The target is the ferric uptake regulation protein of Litorivicinus lipolyticus: MGKSEHSRIASLYRLRETLRQAEQNSGMSDWPLAEKVVYAIVGHAQHEGALLSVAEVESHVLLGDFSRATIYRALDGLKVRGAIKSTIDPDDGRVHRLSLAD

The starting binder is an antibody Fv: VH: QVQLQQSRAELARPGASVKMSCKASGYTFTDYSMQWVKQRPGQALEWIGYIIPENGSTKNNQKFKDKATLTADKSSSTAYMQLSSLTSDDSAVYYCARMSEHEDYWGQGTTLTVSS VL: DIVLTQSPAILSVTPGDSVSLSCRASQSVGRKLHWYQQRSHESPRLLITYGSNRVSGIPSRFSGNGSGTDFTLNINSVETEDFGMYFCQQNYSSNWTFGGGTKLEIK

Predicted complex (target, then binder):
Amino acid sequence: MGKSEHSRIASLYRLRETLRQAEQNSGMSDWPLAEKVVYAIVGHAQHEGALLSVAEVESHVLLGDFSRATIYRALDGLKVRGAIKSTIDPDDGRVHRLSLAD
Amino acid sequence: QVQLQQSRAELARPGASVKMSCKASGYTFTDYSMQWVKQRPGQALEWIGYIIPENGSTKNNQKFKDKATLTADKSSSTAYMQLSSLTSDDSAVYYCARMSEHEDYWGQGTTLTVSS
Amino acid sequence: DIVLTQSPAILSVTPGDSVSLSCRASQSVGRKLHWYQQRSHESPRLLITYGSNRVSGIPSRFSGNGSGTDFTLNINSVETEDFGMYFCQQNYSSNWTFGGGTKLEIK
């Protein structure tokens, strides 16, 4: 029990170190946590060939610990810093699709 | 704070044209479509269409295809709707609105009265 | 065009009553059905998106349900500021339409 649990904890520590380093290398270490998570969600989906809507981001499992208000503030903050862009869905004028600005 | 300020009430004669405006502030004008909606007194809302200010493209309710022309001026953050060949059926309040998946912002409405 | 039929046309109630407003679409609109409130002499106000998603700032006494063709707006314990018109709106088709409305009035 204890040895297997210590190995899992050590693995969690290494993942946090790796995440911190990746965030520093991307120049985002001082971003609010919600912005970091939203940015990663949008970028991952885009890499997989999908542009998520605002509603799809809001309901994403990785954002389950954040309020709706916090998620919308994060989206706005990312647009203001020029990290993401939002384009009107050509098939639905209510819907915006999110992509990385790079 | 997002605001949509619409132009003043219009009085027009049958057969004329009018052009009304909707000035946007408090957001990046080119990031959202601008919707236009008609409401005759005591009646339901009718969707006229929308414009995408970034590129000027529009989608219109087929009923209004030859009635309403939607334009936008990016430099002044202003959307326009021109109504042509006016009849008494065009007497209504006209709204501009910015609509999204989670919130809307509406102008205060512009009243058009068409009388002989 | 997709026709949205709202019923009843007029609903007369006393403050504190709970009510349900119906919107039926002539064909399926999936979840792309939205609810608006319009008080006398005011612009429309978005209440519910996608059948059931309450807009930020809308009181919790408002709720929506349904999908496809049958949608309901519920108002629990009507307050005096709730009287006015209620419209449903669909944007499933390229030609967006509104329902004819339900007038909520004081008995």

The site centers on the target loop from Pro90 to Val95, flanked by strand residues Ile88 and His96 and helical residues Ala55, Glu58, Arg68, Tyr72 and Asp76. Both antibody chains surround target Arg94, which forms a salt bridge with heavy-chain Asp104 and hydrogen bonds with light-chain Tyr36 and Gln89. Numbering is sequential along each chain. All structures and binding outcomes are computed predictions, and experiments might disagree.

## Mutant 1

The light-chain p.Tyr50Arg + p.Tyr92His mutant has a higher predicted affinity than the starting design. In CDR-L2, Tyr50 only grazes target Val95, whereas Arg50 lies against target Ala55 and forms a salt bridge with Glu58. Light-chain position 92 makes no lasting contact in either form, so the new charge pair is the likelier cause, though it is not tested alone. Both substitutions enter the baseline.

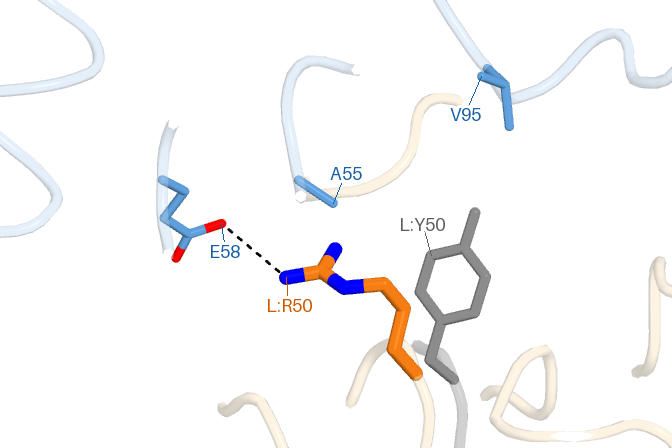
Light-chain p.Tyr50Arg is shown with the old side chain gray, the new one orange, and target Ala55, Glu58 and Val95 blue. In every panel, a dashed line is a polar contact in that particular model; some don't hold up in repeat predictions, and the text doesn't count them.

## Mutant 2

With heavy-chain p.Tyr32Thr + p.Glu101Tyr, the modelled complex seems far more loosely bound. In the baseline, Tyr32 in CDR-H1 rests on target His96, while Glu101 in CDR-H3 hydrogen-bonds to target Ser53 and the backbone of Val54 and Ala55. The mutant cannot be placed reliably, and either substitution could be responsible.

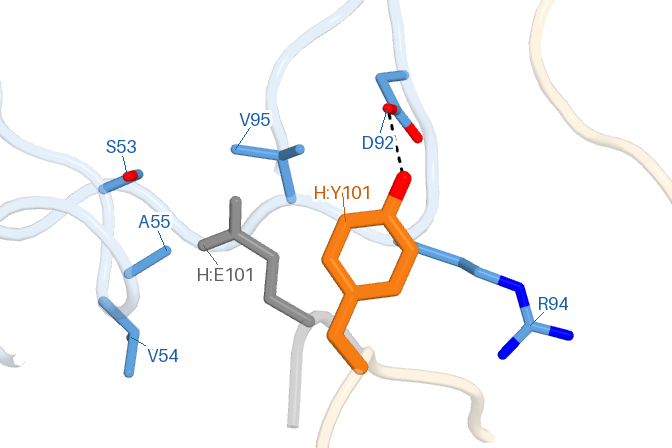
Heavy-chain p.Glu101Tyr is shown with target Ser53, Val54, Ala55, Asp92, Arg94 and Val95.

## Mutant 3

The interaction made by heavy-chain p.Ser33Phe + p.Ile52Leu loses much of the baseline's predicted strength. Phe33 in CDR-H1 trades serine's hydrogen bond to the target Gly93 backbone for packing against Ile88 and Gly93, while Leu52 in CDR-H2 still meets target Ile88. Heavy-chain Tyr50 and light-chain Arg50 both lose packing, suggesting that the added bulk displaces the target slightly.

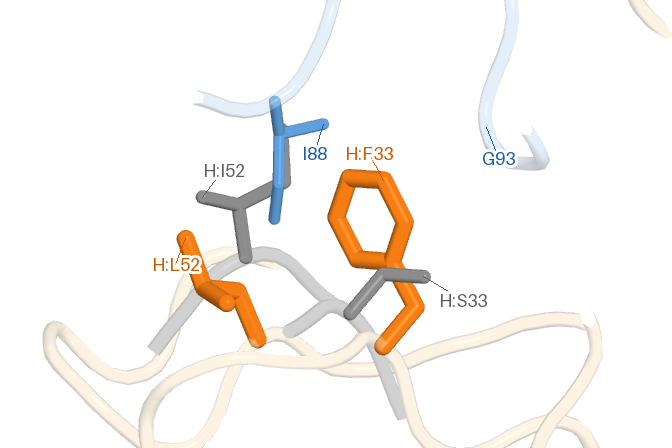
Heavy-chain p.Ser33Phe + p.Ile52Leu is shown with target Ile88 and Gly93.

## Mutant 4

The computed outcome of heavy-chain p.Glu101Thr is a large loss of binding. Threonine keeps the backbone hydrogen bond with target Arg94 and touches Arg94 and Val95, but the bonds to target Ser53, Val54 and Ala55 disappear. This polar patch probably needs the reach and hydrogen-bond acceptors of glutamate.

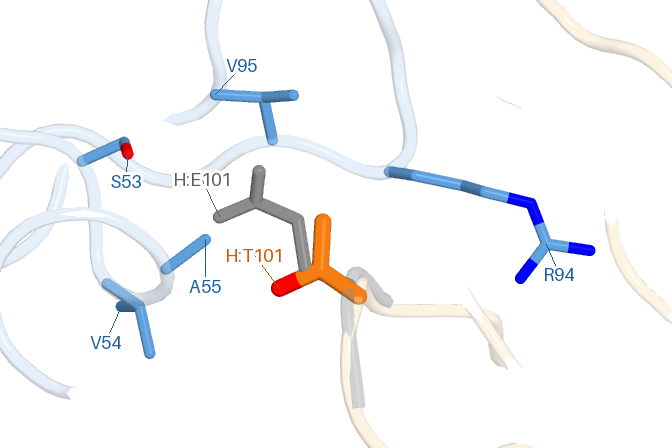
Heavy-chain p.Glu101Thr is shown with target Ser53, Val54, Ala55, Arg94 and Val95.

## Mutant 5

Against the baseline, heavy-chain p.Asp31Ala + light-chain p.Asn91Asp is predicted to leave binding about unchanged. Heavy-chain position 31 bonds to target His96 through its backbone, which alanine preserves. In CDR-L3, Asp91 exchanges a hydrogen bond to target Asp92 for a salt bridge with Arg94, a gain perhaps offset by lost packing at light-chain His34 and Trp96. Neither substitution is kept.

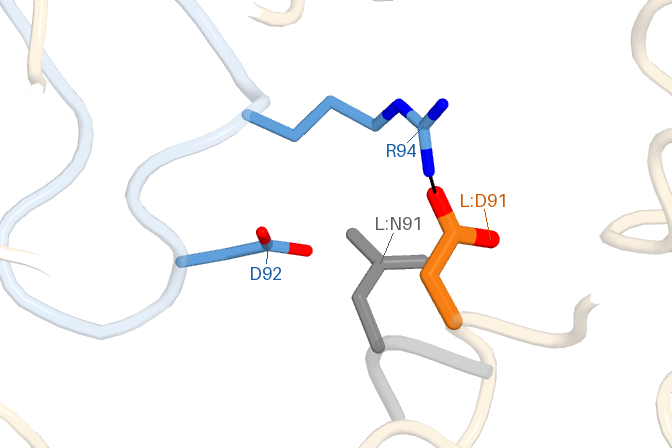
Light-chain p.Asn91Asp is shown with target Asp92 and Arg94.

## Mutant 6

The light-chain p.Arg50Lys + p.Asn91Leu mutant has a lower predicted affinity than the baseline. Lys50 still pairs with target Glu58 but leaves Ala55, and Leu91 cannot hydrogen-bond to target Asp92. Light-chain Lys32 also loses target Asp92, and light-chain His34 and Gln89 lose Arg94. Leucine may disturb this polar network, although the two effects are not separated.

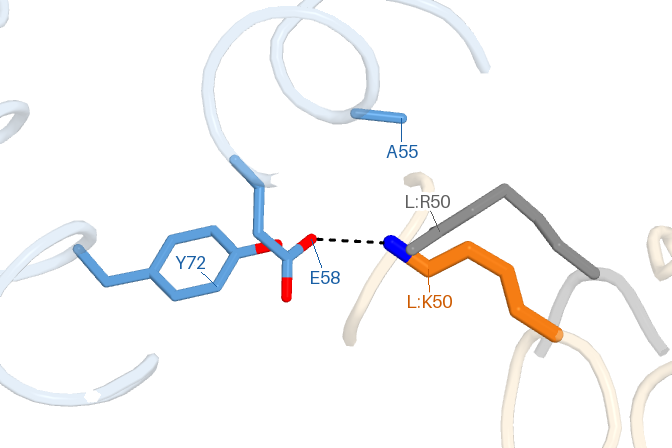
Light-chain p.Arg50Lys is shown with target Ala55, Glu58 and Tyr72.

## Mutant 7

With heavy-chain p.Ser33Gly, the modelled complex seems about as tightly bound. Glycine gives up the hydrogen bond to target Gly93 and only brushes Ile88 and Gly93. Heavy-chain Met99 gains contact with target Gly93, while light-chain Asn91 and Trp96 lose some packing. The serine hydroxyl appears dispensable, but the baseline retains it.

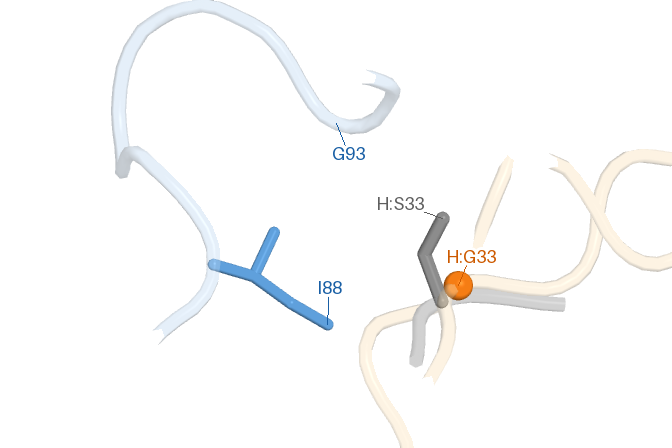
Heavy-chain p.Ser33Gly is shown with target Ile88 and Gly93.

## Mutant 8

The interaction made by heavy-chain p.Lys59Arg + light-chain p.Trp96Leu loses predicted strength against the baseline. Arg59 in CDR-H2 keeps the bond to the target Pro90 backbone and adds a salt bridge with target Asp91. In CDR-L3, however, Leu96 loses tryptophan's contact with target Gly93 and Arg94. Removing the ring plausibly costs more than the new charge pair returns.

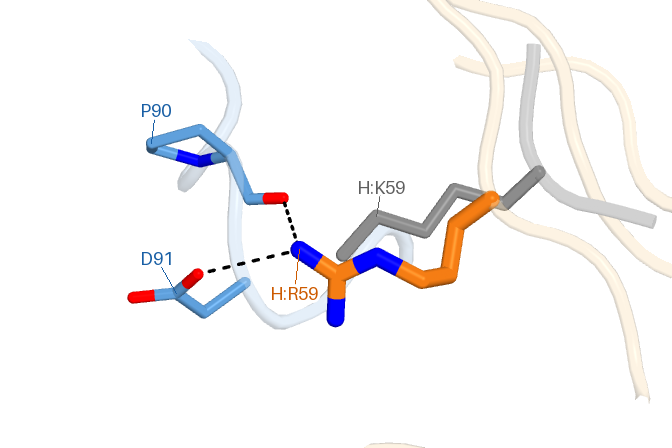
Heavy-chain p.Lys59Arg is shown with target Pro90 and Asp91.

## Mutant 9

The predicted outcome of heavy-chain p.Tyr32Arg is a large loss of binding. A flexible, positively charged side chain replaces the ring that lies against target His96. No dependable binding geometry emerges, so a need for aromatic packing here is only an inference.

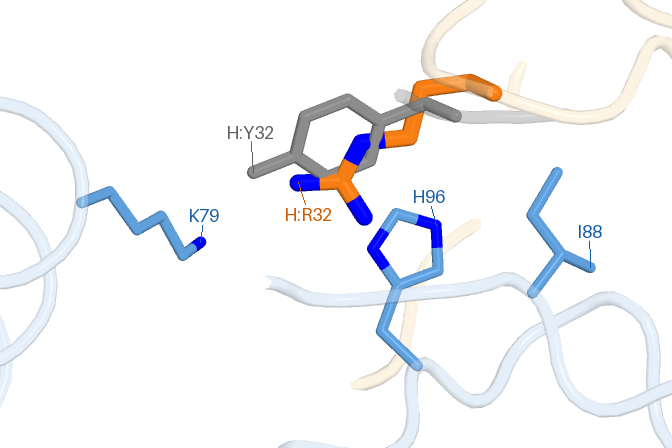
Heavy-chain p.Tyr32Arg is shown with target Lys79, Ile88 and His96.

## Mutant 10

Against the baseline, heavy-chain p.Ser33Val + p.Glu101Asn is predicted to give a much poorer binder. Valine puts a branched side chain beside target Gly93, and asparagine is shorter than the glutamate that reaches target Ser53, Val54 and Ala55. Either could interfere, but the mutant's placement is too uncertain to assign contacts.

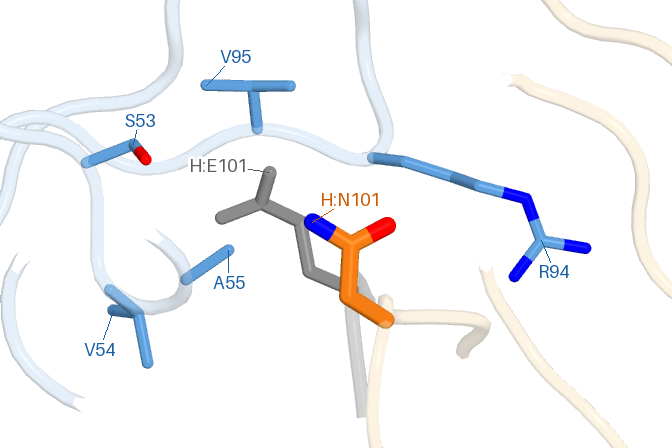
Heavy-chain p.Glu101Asn, overlaid on the baseline pose, is shown with target Ser53, Val54, Ala55, Arg94 and Val95.

## Mutant 11

The heavy-chain p.Glu101Leu + light-chain p.Asn53Ala mutant has a far lower computed affinity than the baseline. Its own contacts are unresolved. Asn53 in CDR-L2 only skims target Arg68 in the baseline, so the likelier cause is leucine's inability to make the side-chain hydrogen bonds of heavy-chain Glu101.

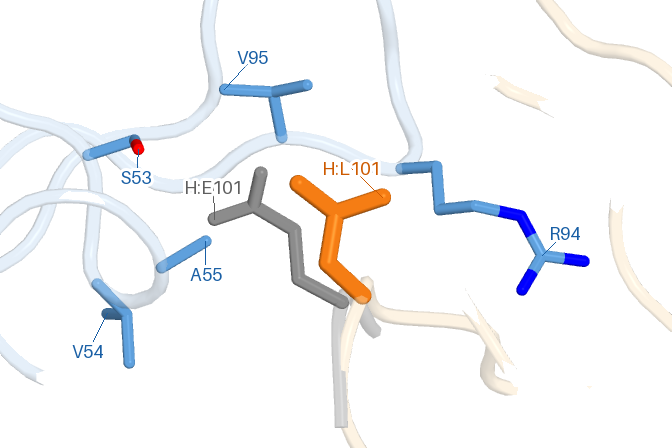
Heavy-chain p.Glu101Leu is shown with target Ser53, Val54, Ala55, Arg94 and Val95.

## Mutant 12

With light-chain p.Asn53Asp + p.Asn91Arg, the modelled complex seems far more loosely bound. Baseline Asn91 hydrogen-bonds to target Asp92 and lies against Arg94, which a second arginine could crowd and repel. Without a trustworthy structure this remains conjecture, and light-chain Asp53 may also contribute.

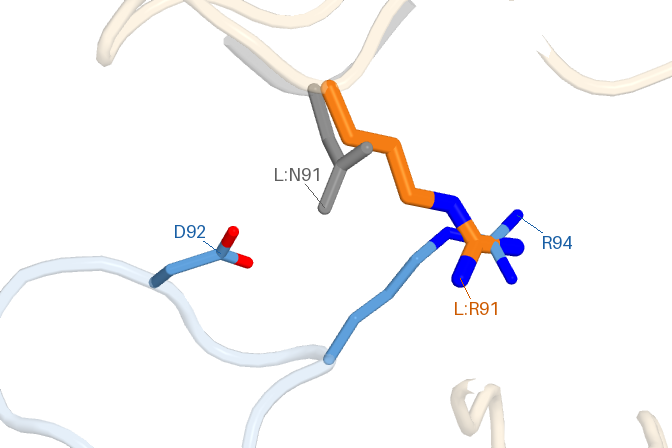
Light-chain p.Asn91Arg, overlaid on the baseline pose, is shown with target Asp92 and Arg94.

## Mutant 13

The interaction made by heavy-chain p.Asp104Tyr is predicted to weaken sharply. This CDR-H3 tyrosine touches and hydrogen-bonds to target Arg94 but cannot replace the salt bridge. The binder shifts, breaking the bond from heavy-chain Ser100 to target Arg94 and separating heavy-chain Glu101 from target Ala55. Both lost charge and added bulk probably matter.

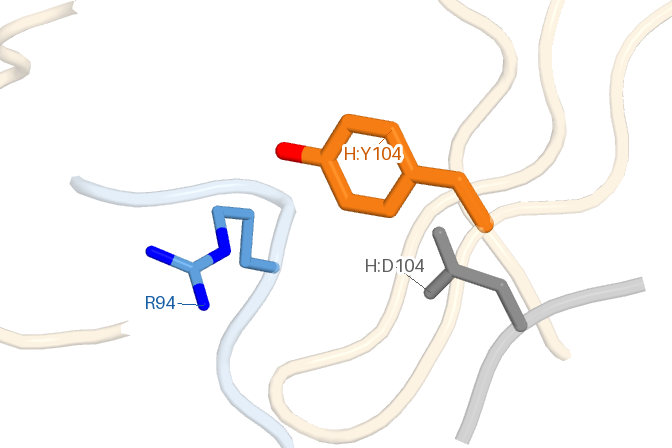
Heavy-chain p.Asp104Tyr is shown with target Arg94.

## Mutant 14

The computed outcome of light-chain p.Trp96Tyr is a gain in binding. Tryptophan offers only packing against target Gly93 and Arg94. Tyrosine lies against target Asp92 and Arg94 and hydrogen-bonds to Asp92 and the Arg94 backbone, so a ring bearing a hydroxyl appears to suit this polar loop. Elsewhere, light-chain Asn53 settles against target Arg68, and heavy-chain Glu101 loses its backbone bond with target Arg94. The substitution joins the baseline.

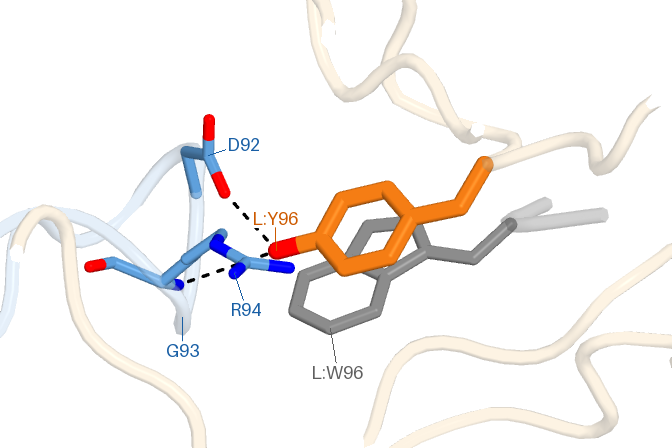
Light-chain p.Trp96Tyr is shown with target Asp92, Gly93 and Arg94.

## Mutant 15

Against the baseline, heavy-chain p.Ser33Gln + light-chain p.Asn53Trp is predicted to give a much poorer binder. Trp53 keeps contact with target Arg68 and adds packing and a hydrogen bond at Glu58. Gln33, however, loses the hydrogen bond to target Gly93, and heavy-chain Tyr50 and Ile52 part from target Gly93 and Ile88, respectively. Crowding at heavy-chain position 33 is again a plausible cause.

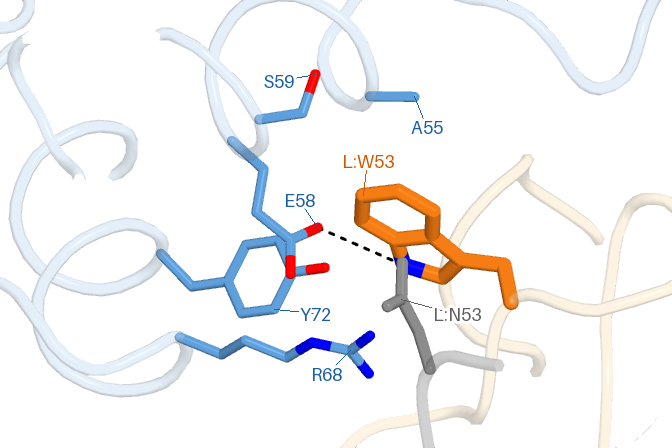
Light-chain p.Asn53Trp is shown with target Ala55, Glu58, Ser59, Arg68 and Tyr72.

## Mutant 16

The heavy-chain p.Tyr32Lys mutant has a far lower predicted affinity than the baseline. Lysine still touches target His96, and light-chain Arg50 recovers a salt bridge with target Glu58 that the current baseline lacks. The contacts do not explain the loss, although the matching arginine result suggests that a flexible cation is a poor replacement for this ring.

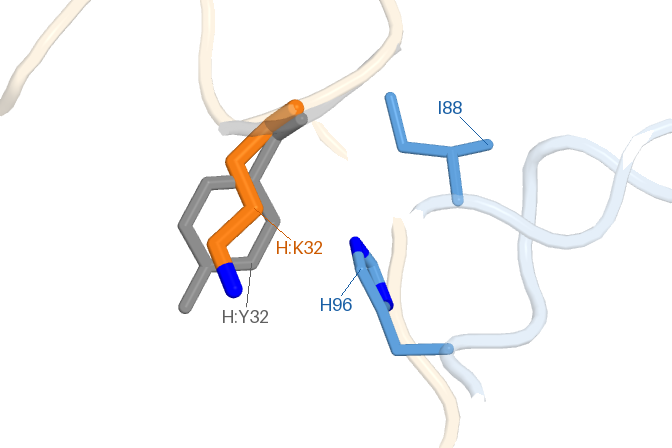
Heavy-chain p.Tyr32Lys is shown with target Ile88 and His96.

## Mutant 17

With heavy-chain p.His102Arg + light-chain p.Asn91His, the modelled complex seems more tightly bound. Arg102 in CDR-H3 stays against target Tyr72 and adds a salt bridge with Asp76. His91 preserves asparagine's contacts with target Asp92 and Arg94 and adds packing on Asp92. Light-chain His34 gains a hydrogen bond to target Arg94, while heavy-chain Glu101 loses target Ala55. Either substitution may drive the gain, and both are kept.

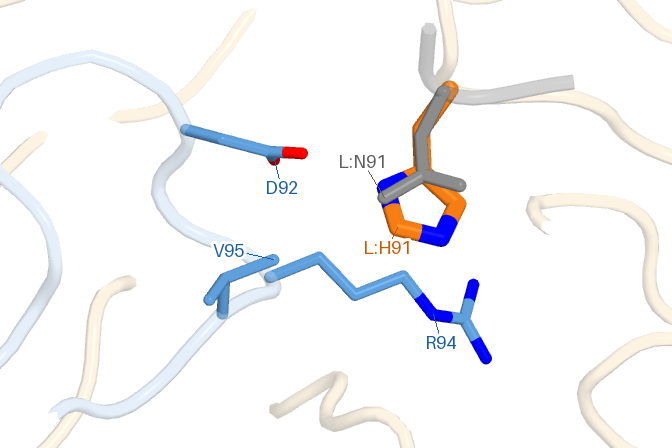
Light-chain p.Asn91His is shown with target Asp92, Arg94 and Val95.

## Final design

Mutant 17 is the best design and is predicted to bind far better than the start. It carries heavy-chain p.His102Arg and light-chain p.Tyr50Arg + p.Asn91His + p.Tyr92His + p.Trp96Tyr.

Its sequence is: VH: QVQLQQSRAELARPGASVKMSCKASGYTFTDYSMQWVKQRPGQALEWIGYIIPENGSTKNNQKFKDKATLTADKSSSTAYMQLSSLTSDDSAVYYCARMSEREDYWGQGTTLTVSS VL: DIVLTQSPAILSVTPGDSVSLSCRASQSVGRKLHWYQQRSHESPRLLITRGSNRVSGIPSRFSGNGSGTDFTLNINSVETEDFGMYFCQQHHSSNYTFGGGTKLEIK

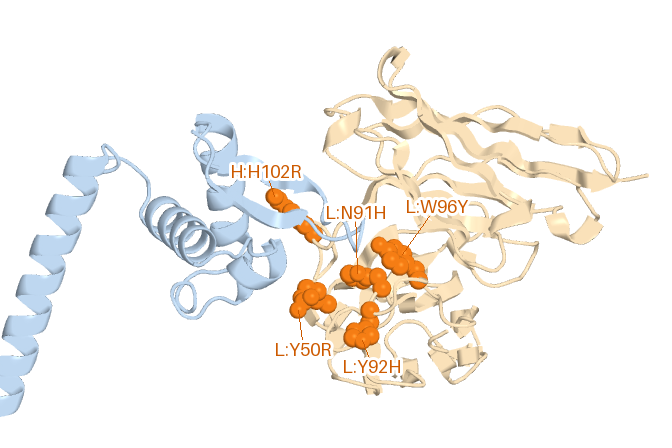
The final complex is shown with the target pale blue, the binder pale orange, and side chains that differ from the start as orange spheres.

## What the target wants

The predictions favor a binder that encloses target Arg94 and Asp92 with complementary charges and polar rings. Heavy-chain Asp104 and light-chain Lys32 supply the charges, supported by hydrogen bonds from light-chain His34, Tyr36 and Gln89. Tyrosine is preferred at light-chain position 96, and histidine fits at 91. Mutants with leucine at either position, or arginine at 91, fare worse.

Toward the target helices, the predictions favor arginine at light-chain position 50, near target Ala55 and Glu58, and at heavy-chain position 102, near target Tyr72 and Asp76. Each arrives with a second substitution, and the Glu58 salt bridge is absent from the final model.

On the heavy chain, they favor keeping Tyr32, Asp104 and Glu101, although Glu101 retains only a backbone bond in the final model. Position 33 accepts serine or glycine, whereas every paired mutant with a larger residue there fares far worse. The main heavy-chain changes to avoid are therefore bulk at 33, a cation at 32, and loss of the carboxylate at 101 or 104.